Tuning a helical minibinder against an ArsR family regulator

This site posed the problem of covering a mostly greasy, helical surface while accommodating the hydroxyls, carboxylates and backbone groups scattered across it. The target was an ArsR family transcriptional regulator from the Rhizobium/Agrobacterium group, and the binder was a 68-residue minibinder.

Target sequence: MIDIDASSTLLAAVANPHRLTIVLLLCERELCVTDIYEAIGLDQSAVSQHLRRLRDAGVVKTRKHMQLVFYRCENVAVKSLIDTLKELFPSLEPPRLRNEANIELRATVHGISAVRS

Starting binder: SSSSERYLEALKRVVRRVLEAMAAEKSGDEEEEGERSEEIEEAAEALAKDLLEEFKENGLFPEFFEDE

Folding the sequences together gives this model.
Amino acid sequence: MIDIDASSTLLAAVANPHRLTIVLLLCERELCVTDIYEAIGLDQSAVSQHLRRLRDAGVVKTRKHMQLVFYRCENVAVKSLIDTLKELFPSLEPPRLRNEANIELRATVHGISAVRS
Amino acid sequence: SSSSERYLEALKRVVRRVLEAMAAEKSGDEEEEGERSEEIEEAAEALAKDLLEEFKENGLFPEFFEDE
Repeated sequence: MIDIDASSTLLAAVANPHRLTIVLLLCERELCVTDIYEAIGLDQSAVSQHLRRLRDAGVVKTRKHMQLVFYRCENVAVKSLIDTLKELFPSLEPPRLRNEANIELRATVHGISAVRS
Repeated sequence: SSSSERYLEALKRVVRRVLEAMAAEKSGDEEEEGERSEEIEEAAEALAKDLLEEFKENGLFPEFFEDE
């Protein structure tokens, strides 16, 4: 049957400016907490709280590699939502990654393939 | 306004996709009827309106609301 409560929770989780920004980043590539907070300019504890809410809502998933926790958006419904929002609001784009050198080093060390466009 | 109505319709379509994707995780149900589609449509209408209100309250996409 339709799980309206779970769907409402998922939608509410992404309807926040910071969490939407995080989801935009994670739809592009897998990132750790450090990469995320440096990109959006919030402190680490605030970003960790947002990530927990996103994970609990089923928006993002985690995986561990060599003592780091990486976040990724694999939820097809969430990706479809994001694609439609970009069509409706063409100015909706993720922030530029200001820590790109560190992200590339981390990707090399941890064997992460970055999806580049 | 007609522009607000078009945005609401587009949001309703994407919320419908979210509802359908999450409903596909169900198990044990053998009967799938047109009433389920009507349930999705009604829920998509309600949730899309809620989503739009969340956007407004959180200051997301302010250009959408500047004329209201």

The structures and binding effects below may be plausible, but all were predicted and none measured. Every mutation was made in the binder, and each mutant was compared with its parent, the best design up to that point.

1. Valine 14 to glutamate with glutamate 54 to tyrosine left a far weaker predicted binder. Val14 had rested against the target's Leu81 and Thr84, and Glu54 against its Ala15. The mutant could not be placed reliably on the target. Burying a carboxylate beside a leucine seemed the likeliest cost, although the tyrosine may have contributed.

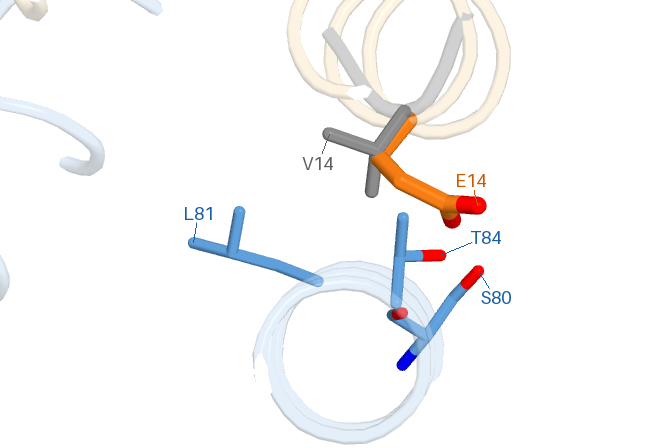
Valine 14 to glutamate, overlaid on the parent's pose near target Ser80, Leu81 and Thr84, with the old side chain gray, the new one orange and target residues blue. Dashes in these pictures mark polar contacts in a single prediction; the text follows the consensus of the predictions, so the two can differ.

2. I'd call alanine 21 to glycine with phenylalanine 55 to leucine a predicted loser for binding. Ala21 had touched the target's Ala77, while Phe55 spanned its Ala15 and Leu85. No dependable complex emerged, but glycine tends to loosen helices and leucine has less reach than phenylalanine, so either could have hurt.

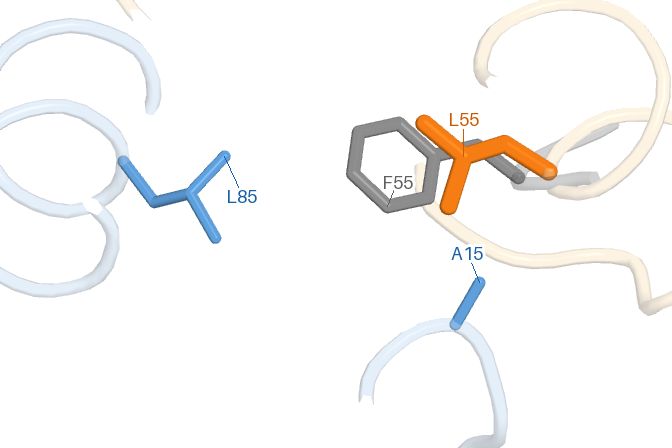
Phenylalanine 55 to leucine, with target Ala15 and Leu85.

3. With arginine 17 to asparagine, leucine 19 to threonine and leucine 60 to tryptophan, the complex was predicted to be far less stable. Arg17 had hydrogen-bonded to target Thr84, Leu19 had only grazed the target, and Leu60 had nestled among target Ala15, Asn16, Pro17 and Leu20. The new binding geometry was uncertain. Asparagine may have been too short for that bond, or tryptophan too bulky for that niche.

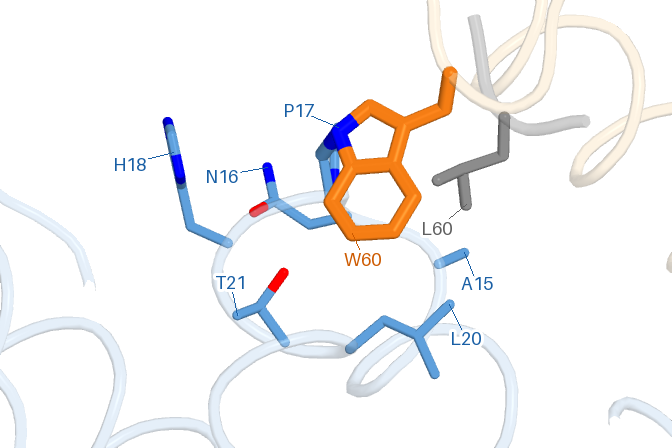
Leucine 60 to tryptophan, with target Ala15, Asn16, Pro17 and Leu20.

4. The mutant with valine 14 to alanine, glutamate 39 to tryptophan and phenylalanine 61 to histidine was expected to bind far less avidly than the parent. Val14 had covered target Leu81 and Thr84, Glu39 had met target Ile2, and Phe61 had lain against target Leu20, Phe89 and Leu92. Lacking a trustworthy structure, I could only suspect lost hydrophobic packing at positions 14 and 61.

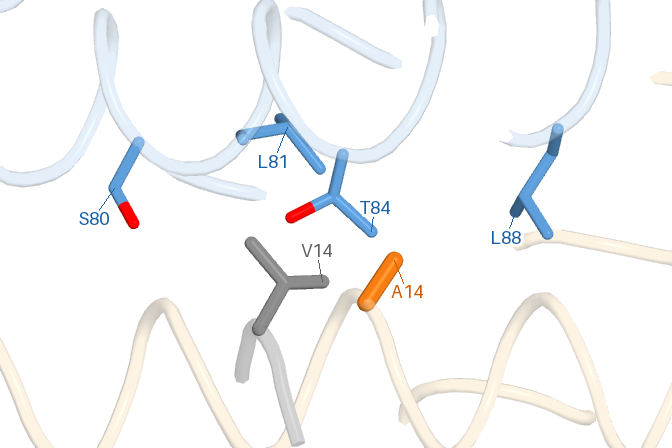
Valine 14 to alanine, with target Ser80, Leu81, Thr84 and Leu88.

5. Phenylalanine 61 to methionine alone weakened predicted binding. Where the methionine sat remained unresolved. Since it is also hydrophobic, the result suggested that the target's Leu20, Phe89 and Leu92 preferred a broad, rigid ring to a flexible chain.

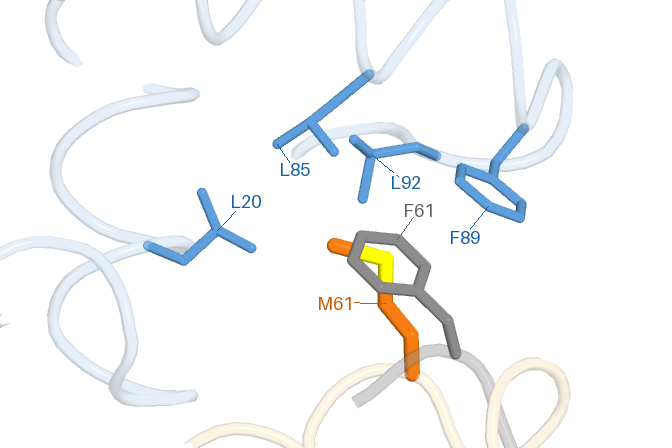
Phenylalanine 61 to methionine, with target Leu20, Leu85, Phe89 and Leu92.

6. Alanine 43 to isoleucine, leucine 47 to glutamine and glutamate 53 to arginine together made a predicted winner. Ala43 had touched target Ile4, and isoleucine reached Ile2 as well. Gln47 kept leucine's contact with target Leu11 but exchanged packing against Ser8 for a hydrogen bond to Ser7. Position 53 had no lasting contact before or after. Added packing and a polar partner plausibly explained the gain, though neither was isolated. This mutant became the parent.

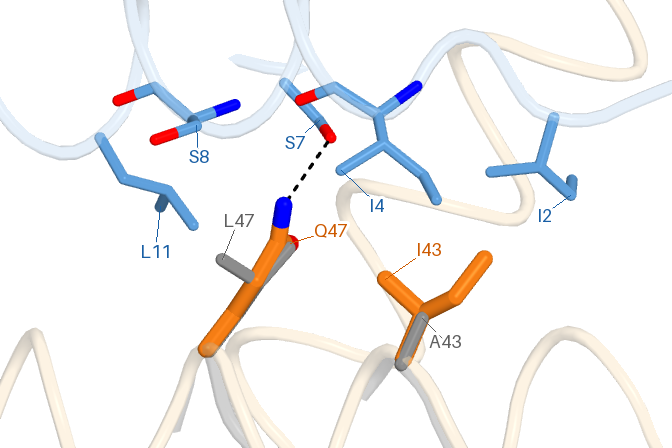
Leucine 47 to glutamine and alanine 43 to isoleucine, with target Ile2, Ile4, Ser7, Ser8 and Leu11.

7. Once the binder acquired lysine 26 to leucine, asparagine 58 to threonine and leucine 60 to phenylalanine, the modelled complex was far less stable. Lys26 had formed a salt bridge with target Asp3, Asn58 had hydrogen-bonded to the backbone of target Ala15, and Leu60 had fitted alongside. No convincing arrangement was found. Leucine could not keep the salt bridge, and the other mutations may have spoiled the fit around Ala15.

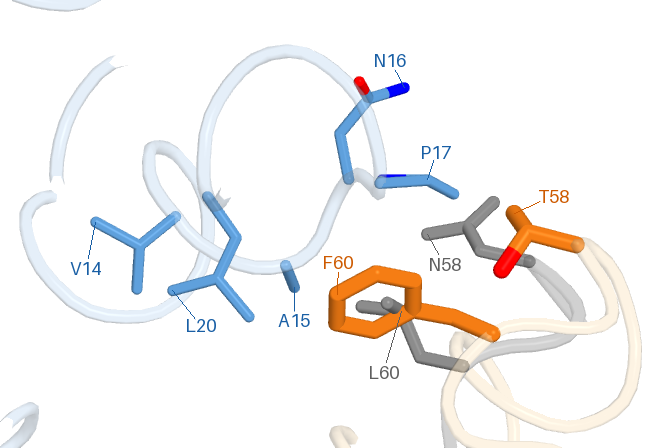
Leucine 60 to phenylalanine and asparagine 58 to threonine, with target Ala15, Asn16, Pro17 and Leu20.

8. The binder with lysine 26 to leucine, glutamate 39 to methionine and leucine 51 to alanine was predicted to bind much less avidly than the parent. Its placement was unclear, but it again lacked the charge that paired with target Asp3. Glu39 had leaned on target Ile2, and Leu51 had just brushed target Leu11 and Ala15, so lost packing could also have mattered.

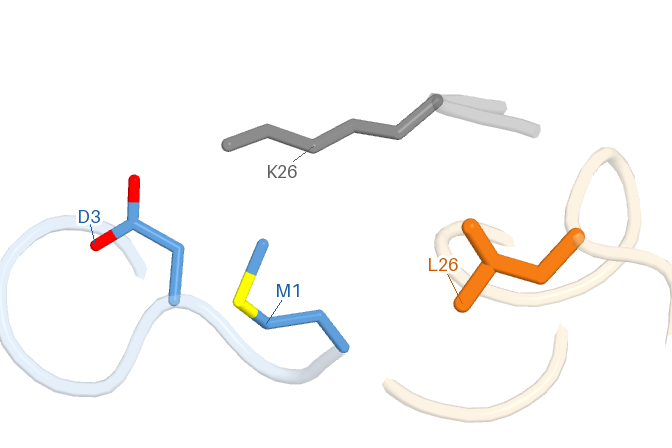
Lysine 26 to leucine, overlaid on the parent's pose, with target Met1 and Asp3.

9. Glutamate 54 to glutamine with asparagine 58 to aspartate left a weaker predicted binder. Position 54 still touched target Ala15. Asp58 stayed against target Pro17 but lost the hydrogen bond to the Ala15 backbone. That was the probable cause, since asparagine's amide can donate to a backbone carbonyl and a carboxylate cannot.

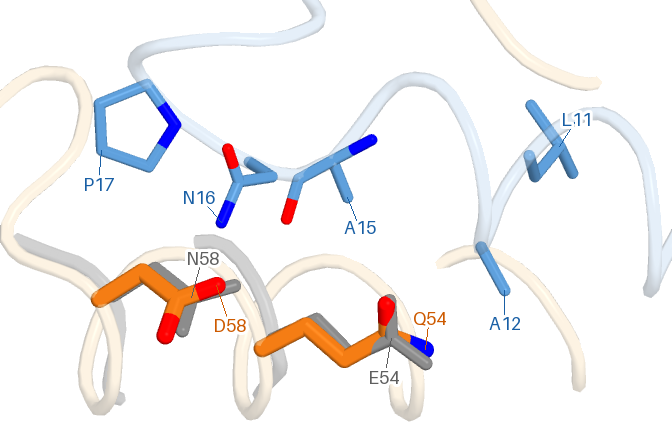
Asparagine 58 to aspartate and glutamate 54 to glutamine, with target Ala12, Ala15 and Pro17.

10. I'd call glutamate 54 to methionine a winner for predicted binding. Glutamate had touched target Ala15, whereas methionine covered Ala12 too. Alanine methyls offer a charge nothing to pair with, so a flexible nonpolar chain probably suited them better. The mutation was carried forward.

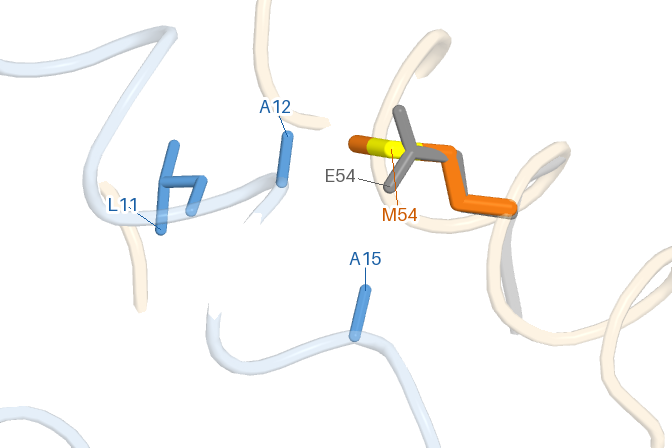
Glutamate 54 to methionine, with target Leu11, Ala12 and Ala15.

11. With glutamate 31 to glutamine, the computed complex was about as stable as before. Neither side chain engaged the target consistently from this binder loop, which fitted the indifference to charge. The parent kept Glu31.

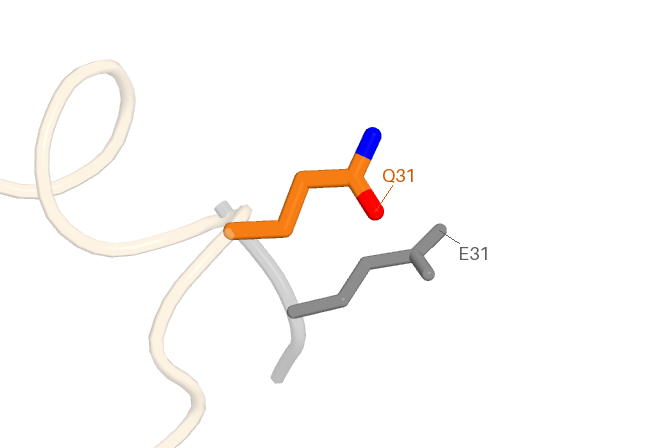
Glutamate 31 to glutamine, with the parent overlaid on the mutant's pose and no target residue near enough to draw.

12. The mutant carrying only leucine 60 to tryptophan was expected to bind less avidly than the parent. Tryptophan retained target Pro17 and Leu20 but let go of Ala15 and Asn16. The binder's Phe61 also lost target Leu85, and its Glu63 lost target Phe89. New contacts from binder Tyr7 and Leu51 apparently did not compensate, suggesting that the large ring had unseated the binder's loop.

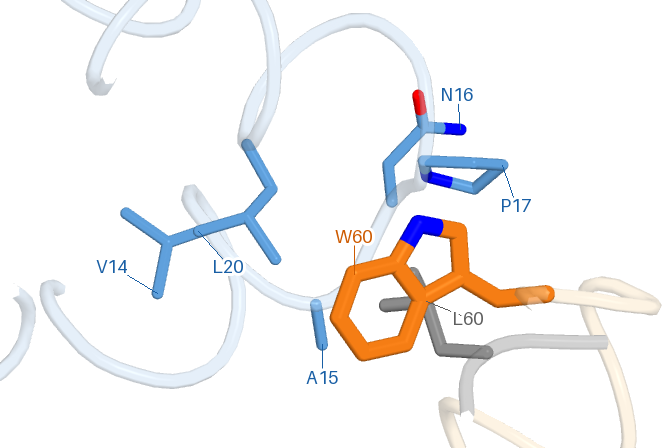
Leucine 60 to tryptophan, with target Val14, Ala15, Asn16, Pro17 and Leu20.

13. Leucine 19 to phenylalanine, lysine 26 to isoleucine and asparagine 58 to histidine made predicted binding far weaker. Phe19 settled against target Ile2 and Ser7, which leucine had only skimmed, but binder Glu39 and Ile43 lost their hold on Ile2. Ile26 gave up the salt bridge to target Asp3 and scarcely reached Met1. His58 kept target Pro17 without the Ala15 backbone bond. The added packing seemingly could not repay those losses.

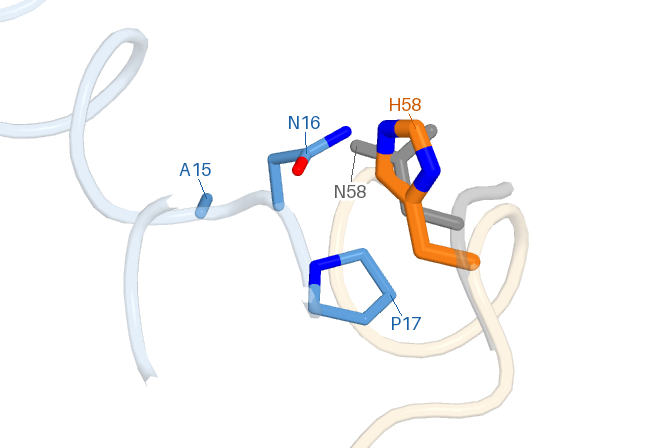
Asparagine 58 to histidine, with target Ala15, Asn16 and Pro17.

14. Tyrosine 7 to arginine with arginine 13 to leucine came out a predicted winner. Position 7 had no persistent contact in parent or mutant. Leu13 lay against target Thr84, as arginine had, but forfeited a salt bridge to Glu87. Binder Val14 shifted from target Leu81 to Leu85, and binder Gln47 gained a hydrogen bond to the target's Ile4 backbone, while some loop packing disappeared. These mixed changes did not clearly explain the gain. Both mutations passed into the parent.

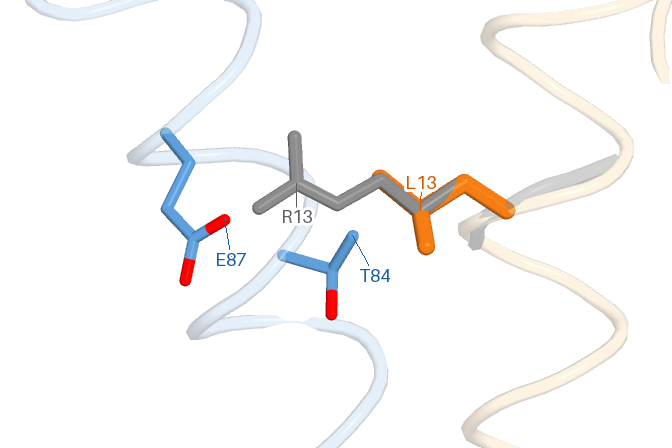
Arginine 13 to leucine, with target Thr84 and Glu87.

15. After leucine 13 to tyrosine and isoleucine 43 to methionine, the complex was predicted to be about as stable as before. Tyr13 kept target Thr84 and added a hydrogen bond to Glu87, while Met43 still covered target Ile2 and Ile4. Packing grew elsewhere, but binder Arg17 lost target Thr84 and binder Lys26 lost its salt bridge. Gains and losses perhaps cancelled, and the parent was retained.

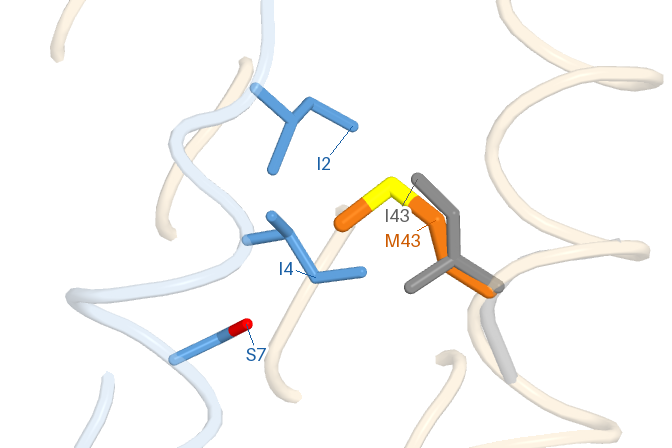
Isoleucine 43 to methionine, with target Ile2, Ile4 and Ser7.

16. The binder with leucine 51 to tyrosine was expected to bind less avidly than the parent. Tyrosine reached beyond target Leu11 to Ala15 and Leu81. However, binder Phe55 lost target Ala15 and Leu85, and binder Leu60 exchanged target Asn16 for Leu20. The ring probably won its contacts by crowding out a well-placed neighbor.

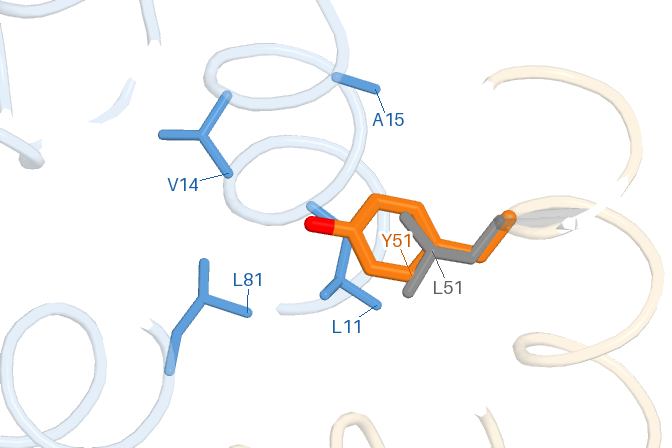
Leucine 51 to tyrosine, with target Leu11, Val14, Ala15 and Leu81.

The best design was mutant 14, which had a confidently modelled interface and far better predicted binding than the start. It carried Arg7, Leu13, Ile43, Gln47, Arg53 and Met54.

Final binder: SSSSERRLEALKLVVRRVLEAMAAEKSGDEEEEGERSEEIEEIAEAQAKDLLRMFKENGLFPEFFEDE

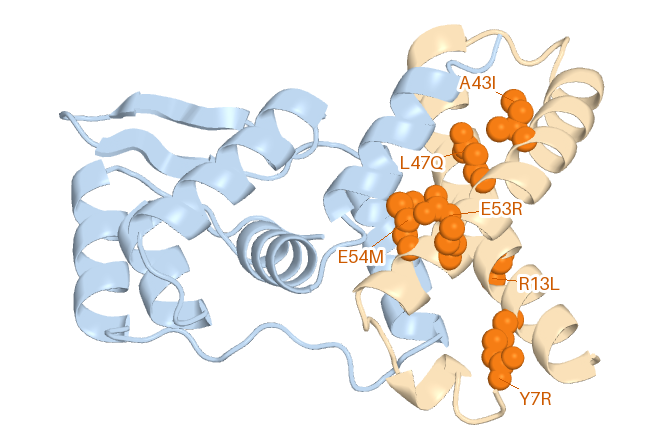
The final complex, with the target pale blue, the binder pale orange and side chains that differ from the start as orange spheres.

Overall, the predictions favored snug hydrophobic packing with specific polar partners. On the binder's first helix, that meant valine at 14 against target Thr84 and Leu85, arginine at 17 for target Thr84 and Glu87, and lysine at 26 for target Asp3. On the second, it meant a sizeable nonpolar residue at 43 for target Ile2 and Ile4, glutamine at 47 for target Ser7, phenylalanine at 55, and asparagine at 58 for the target's Ala15 backbone. Those preferences were inferred from combined mutations.

Single mutations gave firmer support for methionine at binder position 54 over the target's alanines, leucine at 51 and 60, and phenylalanine at 61. The predictions argued against bulky rings at 51 or 60 and, more tentatively, against putting a charge at 14 or giving up the polar contacts at 26 and 58.